# Nanobody design against a Micrococcales RidA family protein

The nanobody covers a surface of this RidA family protein made of a short helical patch and several loops: one rich in proline, one carrying acidic residues beside a glycine, and one near the C-terminus. All structures and binding outcomes described here come from prediction, and none has been measured.

Target sequence: MDEWTASFFPPAPHPFANSIANKEWILVSGMVGVDAEGKLPESASEQARLALRNIQALLEAQGSGLHEIVWMKTYVSERQFAYEIDPVLRDELPEPKPASGALVVVGLADEQMKVEFEVWARRSALLKVLG

Starting nanobody: QVQLAESGGGLVQPGGSLRLSCSASGGDIDMFAVGWYRQAPGKQRELVASIGPLFYTNTNYADSVKGRFTISRDNVEKRVYLEMNNLKPEDTAVYYCNAQLLFSEYWGQGTQVTVSS

Here is the predicted structure of the unmutated complex.
Amino acid sequence: MDEWTASFFPPAPHPFANSIANKEWILVSGMVGVDAEGKLPESASEQARLALRNIQALLEAQGSGLHEIVWMKTYVSERQFAYEIDPVLRDELPEPKPASGALVVVGLADEQMKVEFEVWARRSALLKVLG
Amino acid sequence: QVQLAESGGGLVQPGGSLRLSCSASGGDIDMFAVGWYRQAPGKQRELVASIGPLFYTNTNYADSVKGRFTISRDNVEKRVYLEMNNLKPEDTAVYYCNAQLLFSEYWGQGTQVTVSS
Repeated sequence: MDEWTASFFPPAPHPFANSIANKEWILVSGMVGVDAEGKLPESASEQARLALRNIQALLEAQGSGLHEIVWMKTYVSERQFAYEIDPVLRDELPEPKPASGALVVVGLADEQMKVEFEVWARRSALLKVLG
Repeated sequence: QVQLAESGGGLVQPGGSLRLSCSASGGDIDMFAVGWYRQAPGKQRELVASIGPLFYTNTNYADSVKGRFTISRDNVEKRVYLEMNNLKPEDTAVYYCNAQLLFSEYWGQGTQVTVSS
């Protein structure tokens, strides 16, 4: 059975982990476009961009990066936001693109939140060969 | 810049109760995972209780306080509380509010709780 290590940033006991990882996989908790002061940009596009930067930082802390994302689920609070963020996902996610889908949800945890991502990354150059 | 402010500490007799409050300026405390830590003289700072961000109700407690302390969040008033019941002399410490969000961590200055007859 693989050993899993939960990661918190900064390190501290928490009710939940920012990510959980083993030697092969990194799973990142649902991530929104929030800054260090707990503030979110107005537009869905800027929230998506910041959310990807937050995910990138979490993956890099585990020795990984956006290029290792293999699966991504997108949650938007209104249908129009899925369309608005499409160029951001196209431009910011490296090849190969992850398996992905988007859901329009009744709402996210706060009314300001327009976009949330869940991602799985795999720590292996083997995935590039198979793709 | 985010700054945390604690209140509600004081002197109380064994078996008594106190409620600590934590609020933030310069940021939205709802976005942070919040923890109460305590440090008694000559001891290391230890986690007492923690609560997730926003409306997340998952909480965690140190074994020494389970059943006596309750952490909660008021998202309207933007405060996090630690209700401390059945206080014991070993609960005497400076209590600190801690707020964490990704790569950011903030600490309050602390509030003294003294349990003594």

Numbering is sequential along each chain and follows no antibody scheme. Each candidate is made from, and compared with, the incumbent, meaning the best design so far.

## CDR3 and CDR1 at the helix and the acidic loop

Phe103Tyr, in CDR3, ranks far lower than the starting design. The original phenylalanine lies against target Phe9, Ala57 and Leu58, and with tyrosine the nanobody cannot be placed reliably. The only addition is a hydroxyl, which suggests that this nonpolar patch offers a polar group nothing in return for the water it must shed.

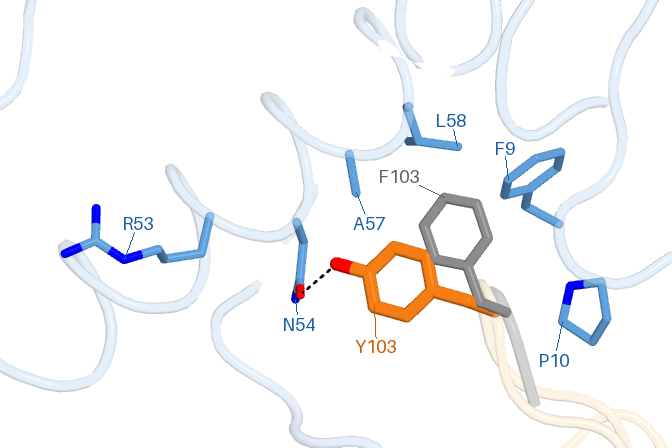
Phe103Tyr is shown with the old side chain in gray, the new one in orange, and target residues including Phe9, Ala57 and Leu58 in blue. Dashes in these pictures mark polar contacts in a single prediction; the text counts only contacts that most of the models share.

Phe32Leu/Asn58Val, spanning CDR1 and CDR2, also ranks far lower. In the incumbent, Phe32 covers target Glu37 and Gly38, while Asn58 meets target Pro15. The candidate has no dependable pose. A flat ring may suit the exposed backbone around a glycine better than branched leucine does, but either substitution could be responsible.

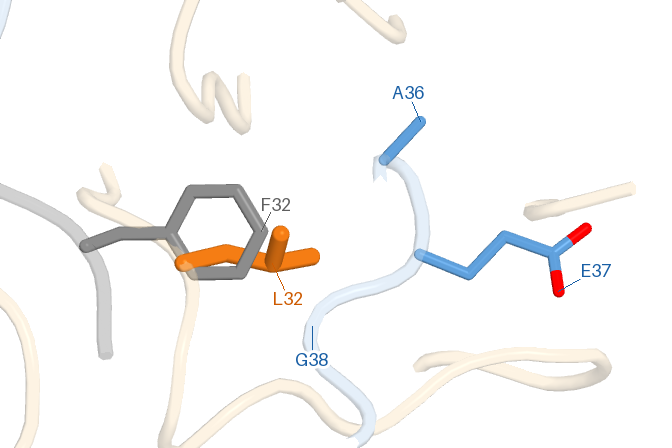
Phe32Leu is shown beside target Ala36, Glu37 and Gly38.

The CDR1 pair Asp28Gly/Phe32Leu lands far below the incumbent. Asp28 only grazes target Glu37, Gly38 and Gln112 beforehand, and the new complex is too uncertain to read. Phe32Leu is shared with the previous candidate, so suspicion falls on the missing ring, although glycine could also loosen the loop.

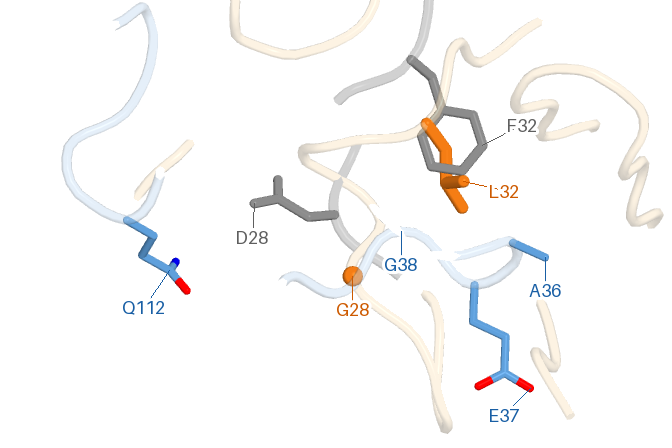
Asp28Gly/Phe32Leu appears with target Ala36, Glu37, Gly38 and Gln112.

## CDR2 and the proline-rich loop

With Pro53Arg/Asn58Ser, both in CDR2, the design ranks lower. Pro53 has no consistent target partner, Asn58 rests on target Pro15, and neither replacement can be located with confidence. Losing proline may relax the loop's shape, and serine may be too short to cover the target's ring, but the pair does not separate these effects.

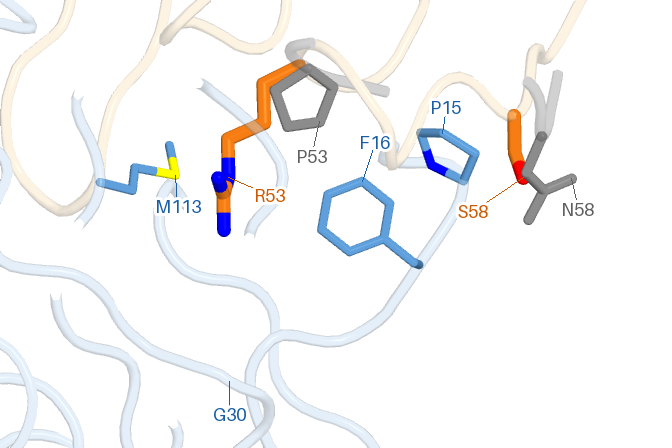
Pro53Arg/Asn58Ser is drawn with target Pro15, Phe16, Gly30 and Met113.

Gly52Tyr ranks about level with the incumbent and is not kept. Where the CDR2 glycine makes no lasting contact, tyrosine hydrogen-bonds to target His14 and lies against both His14 and Pro15. Binder Tyr56 loses its own contact with Pro15, however, so the gain and the loss may cancel.

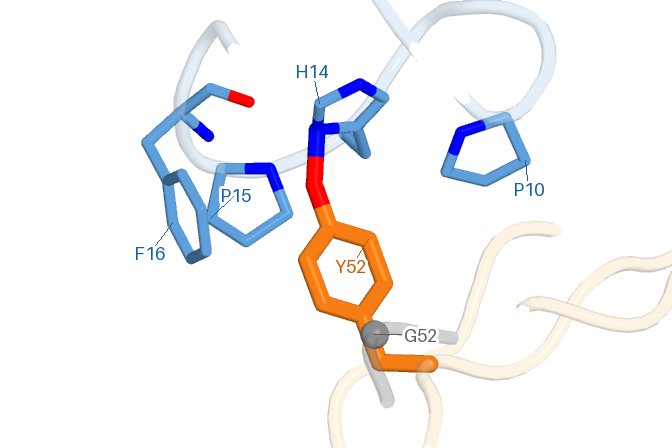
Gly52Tyr is shown near target Pro10, His14, Pro15 and Phe16.

Asn58Leu ranks higher and becomes the incumbent. Leucine meets the same target Pro15 as asparagine does, and binder Tyr56 again loses touch with that residue. With no new partner to explain the gain, the likely reason is chemical fit: a hydrocarbon side chain suits proline's nonpolar ring better than an amide does. The earlier valine and serine are shorter and come with other substitutions, so neither is a clean comparison.

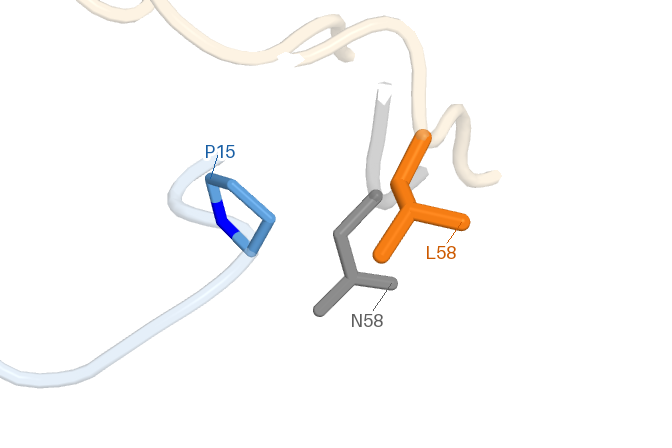
Asn58Leu is shown next to target Pro15.

## The CDRs across the helix and surrounding loops

Phe103Trp/Glu105Tyr, in CDR3, ranks far lower than the new incumbent. Phe103 sits on target Ala57, Leu58 and Ala61 at this stage, whereas Glu105 has no regular contact. No trustworthy pose emerges for the candidate. Tryptophan may be too bulky for the helical patch, in keeping with the sensitivity seen for Phe103Tyr, though a cost from Glu105Tyr cannot be excluded.

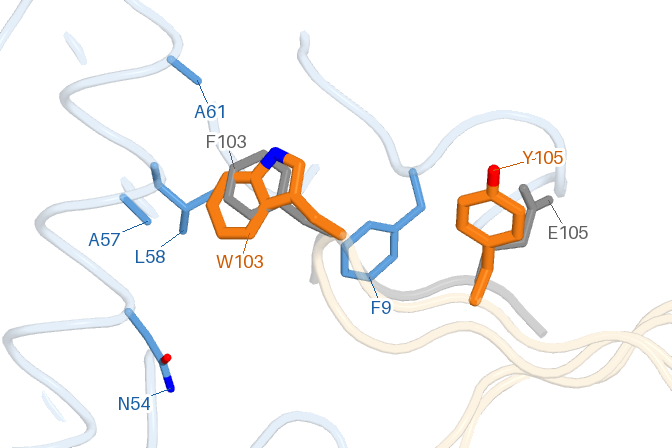
Phe103Trp/Glu105Tyr appears with target Phe9, Asn54, Ala57, Leu58 and Ala61.

Combining Gly26His in CDR1 with Gln100Leu in CDR3 lowers the ranking. Gly26 skims target Glu37 and Lys39, and histidine only brushes Glu37. The clearer change is at binder position 100, where glutamine hydrogen-bonds to the backbone of target Pro11 and touches Pro13. Leucine instead meets target Pro10 and Ala12, and its side chain cannot make that bond, which may account for the drop.

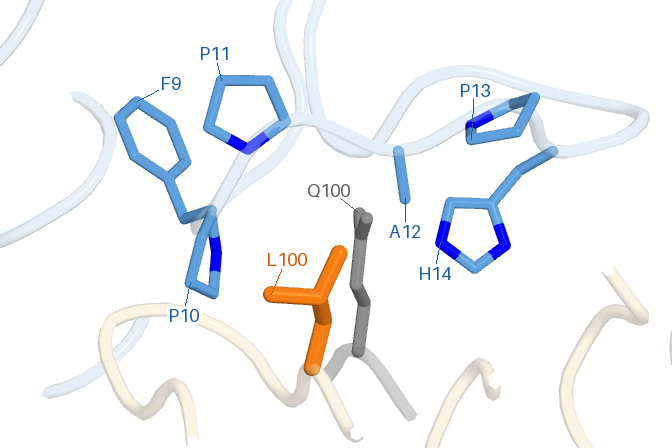
Gln100Leu is drawn along the target stretch from Phe9 to His14.

Phe32Lys/Leu102Val falls far down the ranking. The incumbent sets Phe32 against target Glu37, and CDR3 Leu102 against target Met31 and Asn54, while the candidate's placement is unresolved. Lysine might seem a natural partner for the glutamate, but any attraction apparently fails to offset losing the ring, shortening the leucine, or both.

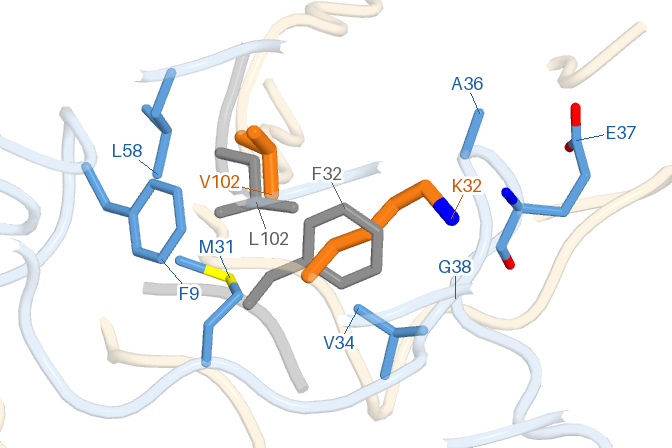
Phe32Lys/Leu102Val is shown with target residues including Phe9, Met31, Glu37 and Gly38.

Leu54Gly, in CDR2, ranks lower. Leucine leans on target Asp110 in the C-terminal loop, and glycine keeps no stable contact. Binder Phe55 picks up target Met113, but that seems insufficient to repay the lost side chain or the added backbone flexibility.

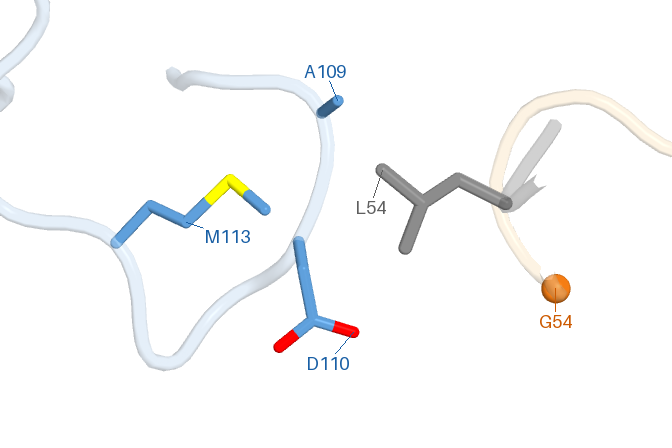
Leu54Gly appears beside target Ala109, Asp110 and Met113.

Met31Trp/Ser104Arg, in CDR1 and CDR3, comes out lower too. Binder Met31 fits among target Gly38, Asp110 and Met113; tryptophan gives up Asp110 and reaches Val34 and Leu40. Arginine settles against target Ala36, which serine scarcely reaches. Elsewhere the binder gains contacts along the proline-rich loop, but its Gln1 loses a backbone hydrogen bond to target Glu37 and its Leu102 leaves target Met31. The larger side chains may shift the nanobody away from contacts worth more than the new ones.

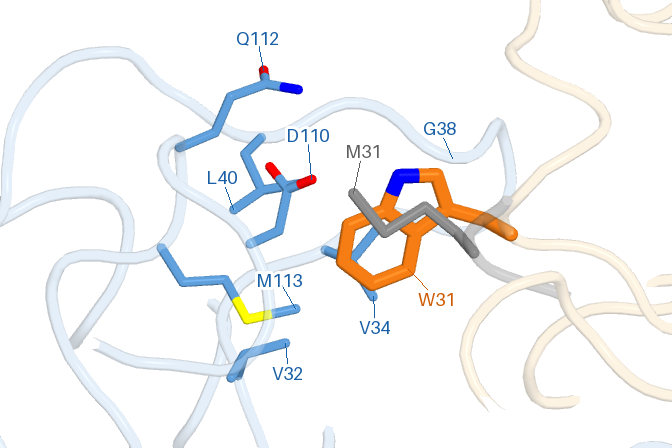
Binder Met31Trp is drawn among target residues including Val34, Gly38, Leu40, Asp110 and Met113.

## The acidic loop and the neighboring nonpolar sites

Gly26Arg/Gly27Leu ranks higher, and both substitutions join Asn58Leu in the incumbent. The two CDR1 glycines make only glancing contact with the acidic loop. Arg26 now forms a salt bridge with target Glu37 and a backbone hydrogen bond to Lys39, while Leu27 lies along Glu37. Binder Asp28, Leu47 and Phe55 gain contacts with target Gly38, Pro11 and Met113 respectively, although Gln1 loses its bond to Glu37. Pairing the glutamate's charge while covering its side plausibly helps, but neither substitution can be credited alone.

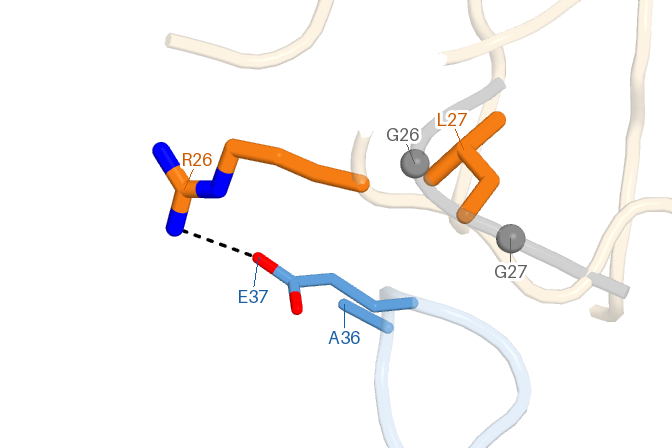
Gly26Arg/Gly27Leu is shown with target Ala36 and Glu37.

Leu102Ile, in CDR3, ranks lower than this incumbent. Leucine touches target Phe9, Met31 and Asn54. Isoleucine keeps Met31 and Asn54 but loses Phe9, while binder Tyr56 regains target Pro15. Because the two side chains are isomers, shape is the probable cause: branching next to the backbone seems to fill this site less well.

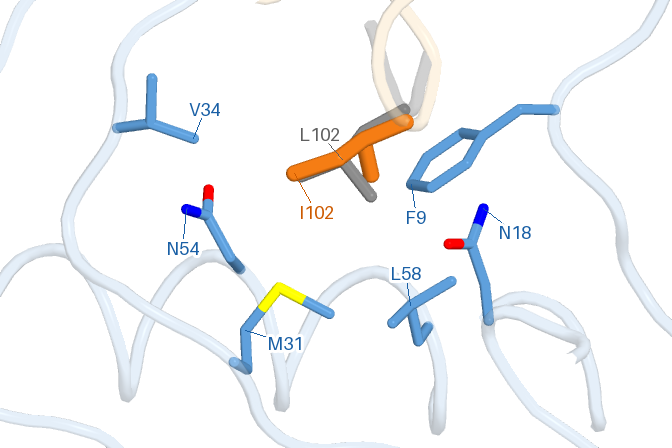
Leu102Ile appears among target residues including Phe9, Met31 and Asn54.

For Phe32Met/Leu102Ser, the ranking is far lower. The substitutions remove the ring over target Glu37 and Gly38 and the leucine against target Phe9, Met31 and Asn54, leaving no credible pose. Methionine lacks a flat face and serine is small and polar, so both sites may suffer.

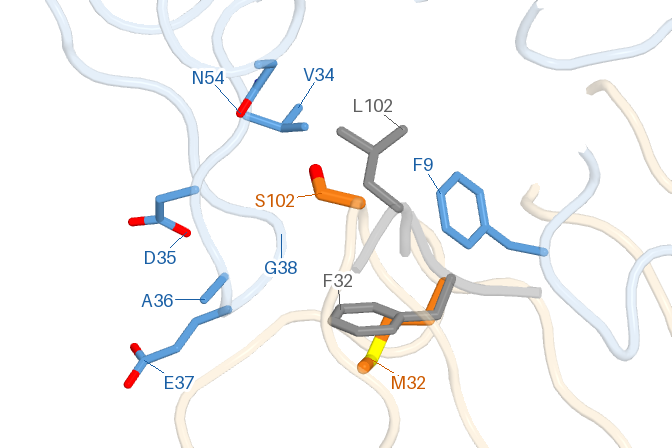
Phe32Met/Leu102Ser is overlaid on the incumbent's pose, with target residues including Phe9, Glu37, Gly38 and Asn54.

Asp28Asn/Phe55Trp moves the design higher and is carried forward. In CDR1, asparagine keeps aspartate's backbone-to-backbone hydrogen bond with target Glu37 and its contact with Gly38, and adds a hydrogen bond to the Gly38 backbone. An amide can donate a bond where a carboxylate cannot, and it brings no negative charge to the acidic loop. In CDR2, tryptophan covers the same target Ala109 and Met113 as phenylalanine, with a broader ring, and binder Tyr56 returns to target Pro15. Either substitution, or both, may supply the gain.

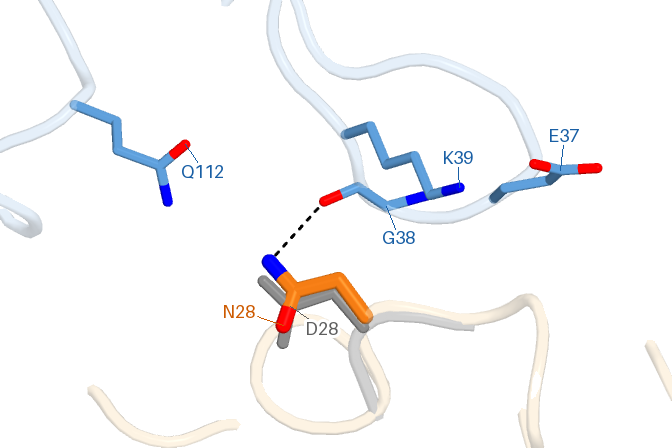
Asp28Asn is drawn beside target Glu37, Gly38, Lys39 and Gln112.

Leu27Gly/Asn28Leu ranks far lower and is dropped. Glycine gives up Leu27's contact with target Glu37, and Leu28 touches target Lys39 in place of asparagine's hydrogen bonds to Glu37 and Gly38. The losses spread: binder Arg26 loses its bond to target Lys39, Phe32 leaves target Gly38, and framework Tyr37 leaves target Pro11. This suggests that the CDR1 segment works as a unit that seats its neighbors.

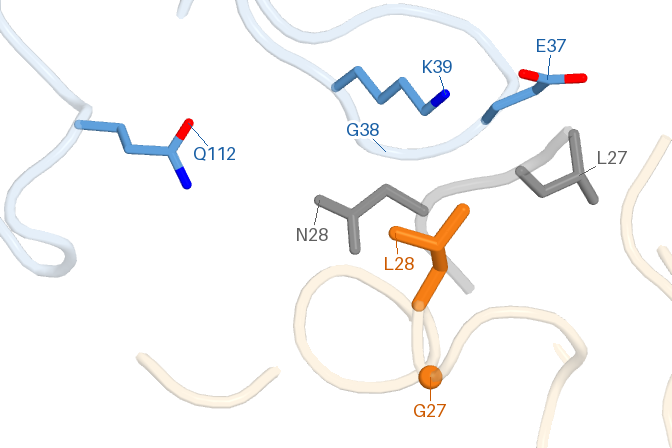
Leu27Gly/Asn28Leu is shown with target Glu37, Gly38, Lys39 and Gln112.

## The whole interface

The best design carries Gly26Arg/Gly27Leu/Asp28Asn/Phe55Trp/Asn58Leu. It ranks far higher than the starting nanobody, and its interface is predicted with moderate confidence.

Final nanobody: QVQLAESGGGLVQPGGSLRLSCSASRLNIDMFAVGWYRQAPGKQRELVASIGPLWYTLTNYADSVKGRFTISRDNVEKRVYLEMNNLKPEDTAVYYCNAQLLFSEYWGQGTQVTVSS

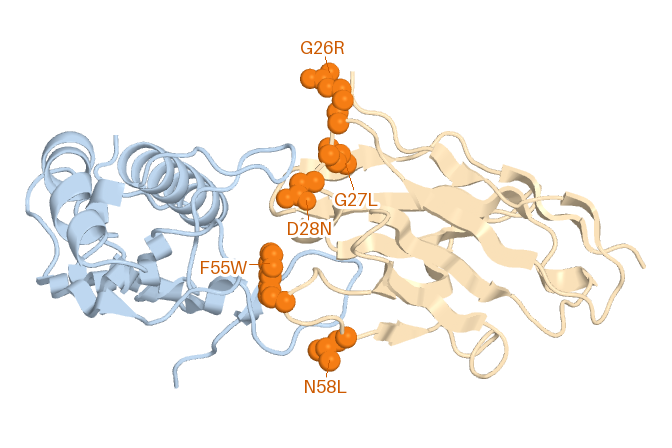
The final complex is shown with the target in pale blue, the binder in pale orange, and the side chains that differ from the start as orange spheres.

The predictions favor closely fitted nonpolar side chains in CDR3: Leu102 against target Phe9, Met31 and Asn54, and Phe103 against target Phe9 and the helix. At the acidic loop they favor a CDR1 with a positive Arg26, a nonpolar Leu27 and a hydrogen-bonding Asn28. Aromatic Phe32 also looks worth keeping, since every candidate that replaces it ranks far lower, although none changes it alone. In CDR2 the preference is for hydrophobic cover, with Leu54 retained, Trp55 over target Ala109 and Met113, and binder Leu58 over target Pro13 and Pro15.

For predicted binding, the clearest things to avoid are a hydroxyl on the ring at binder position 103, branching next to the backbone at 102, and glycine at 54. Paired substitutions also argue, less directly, against tryptophan at 31 or 103, leucine at 100, and giving up the contacts that positions 27 and 28 make with target Glu37 and Gly38.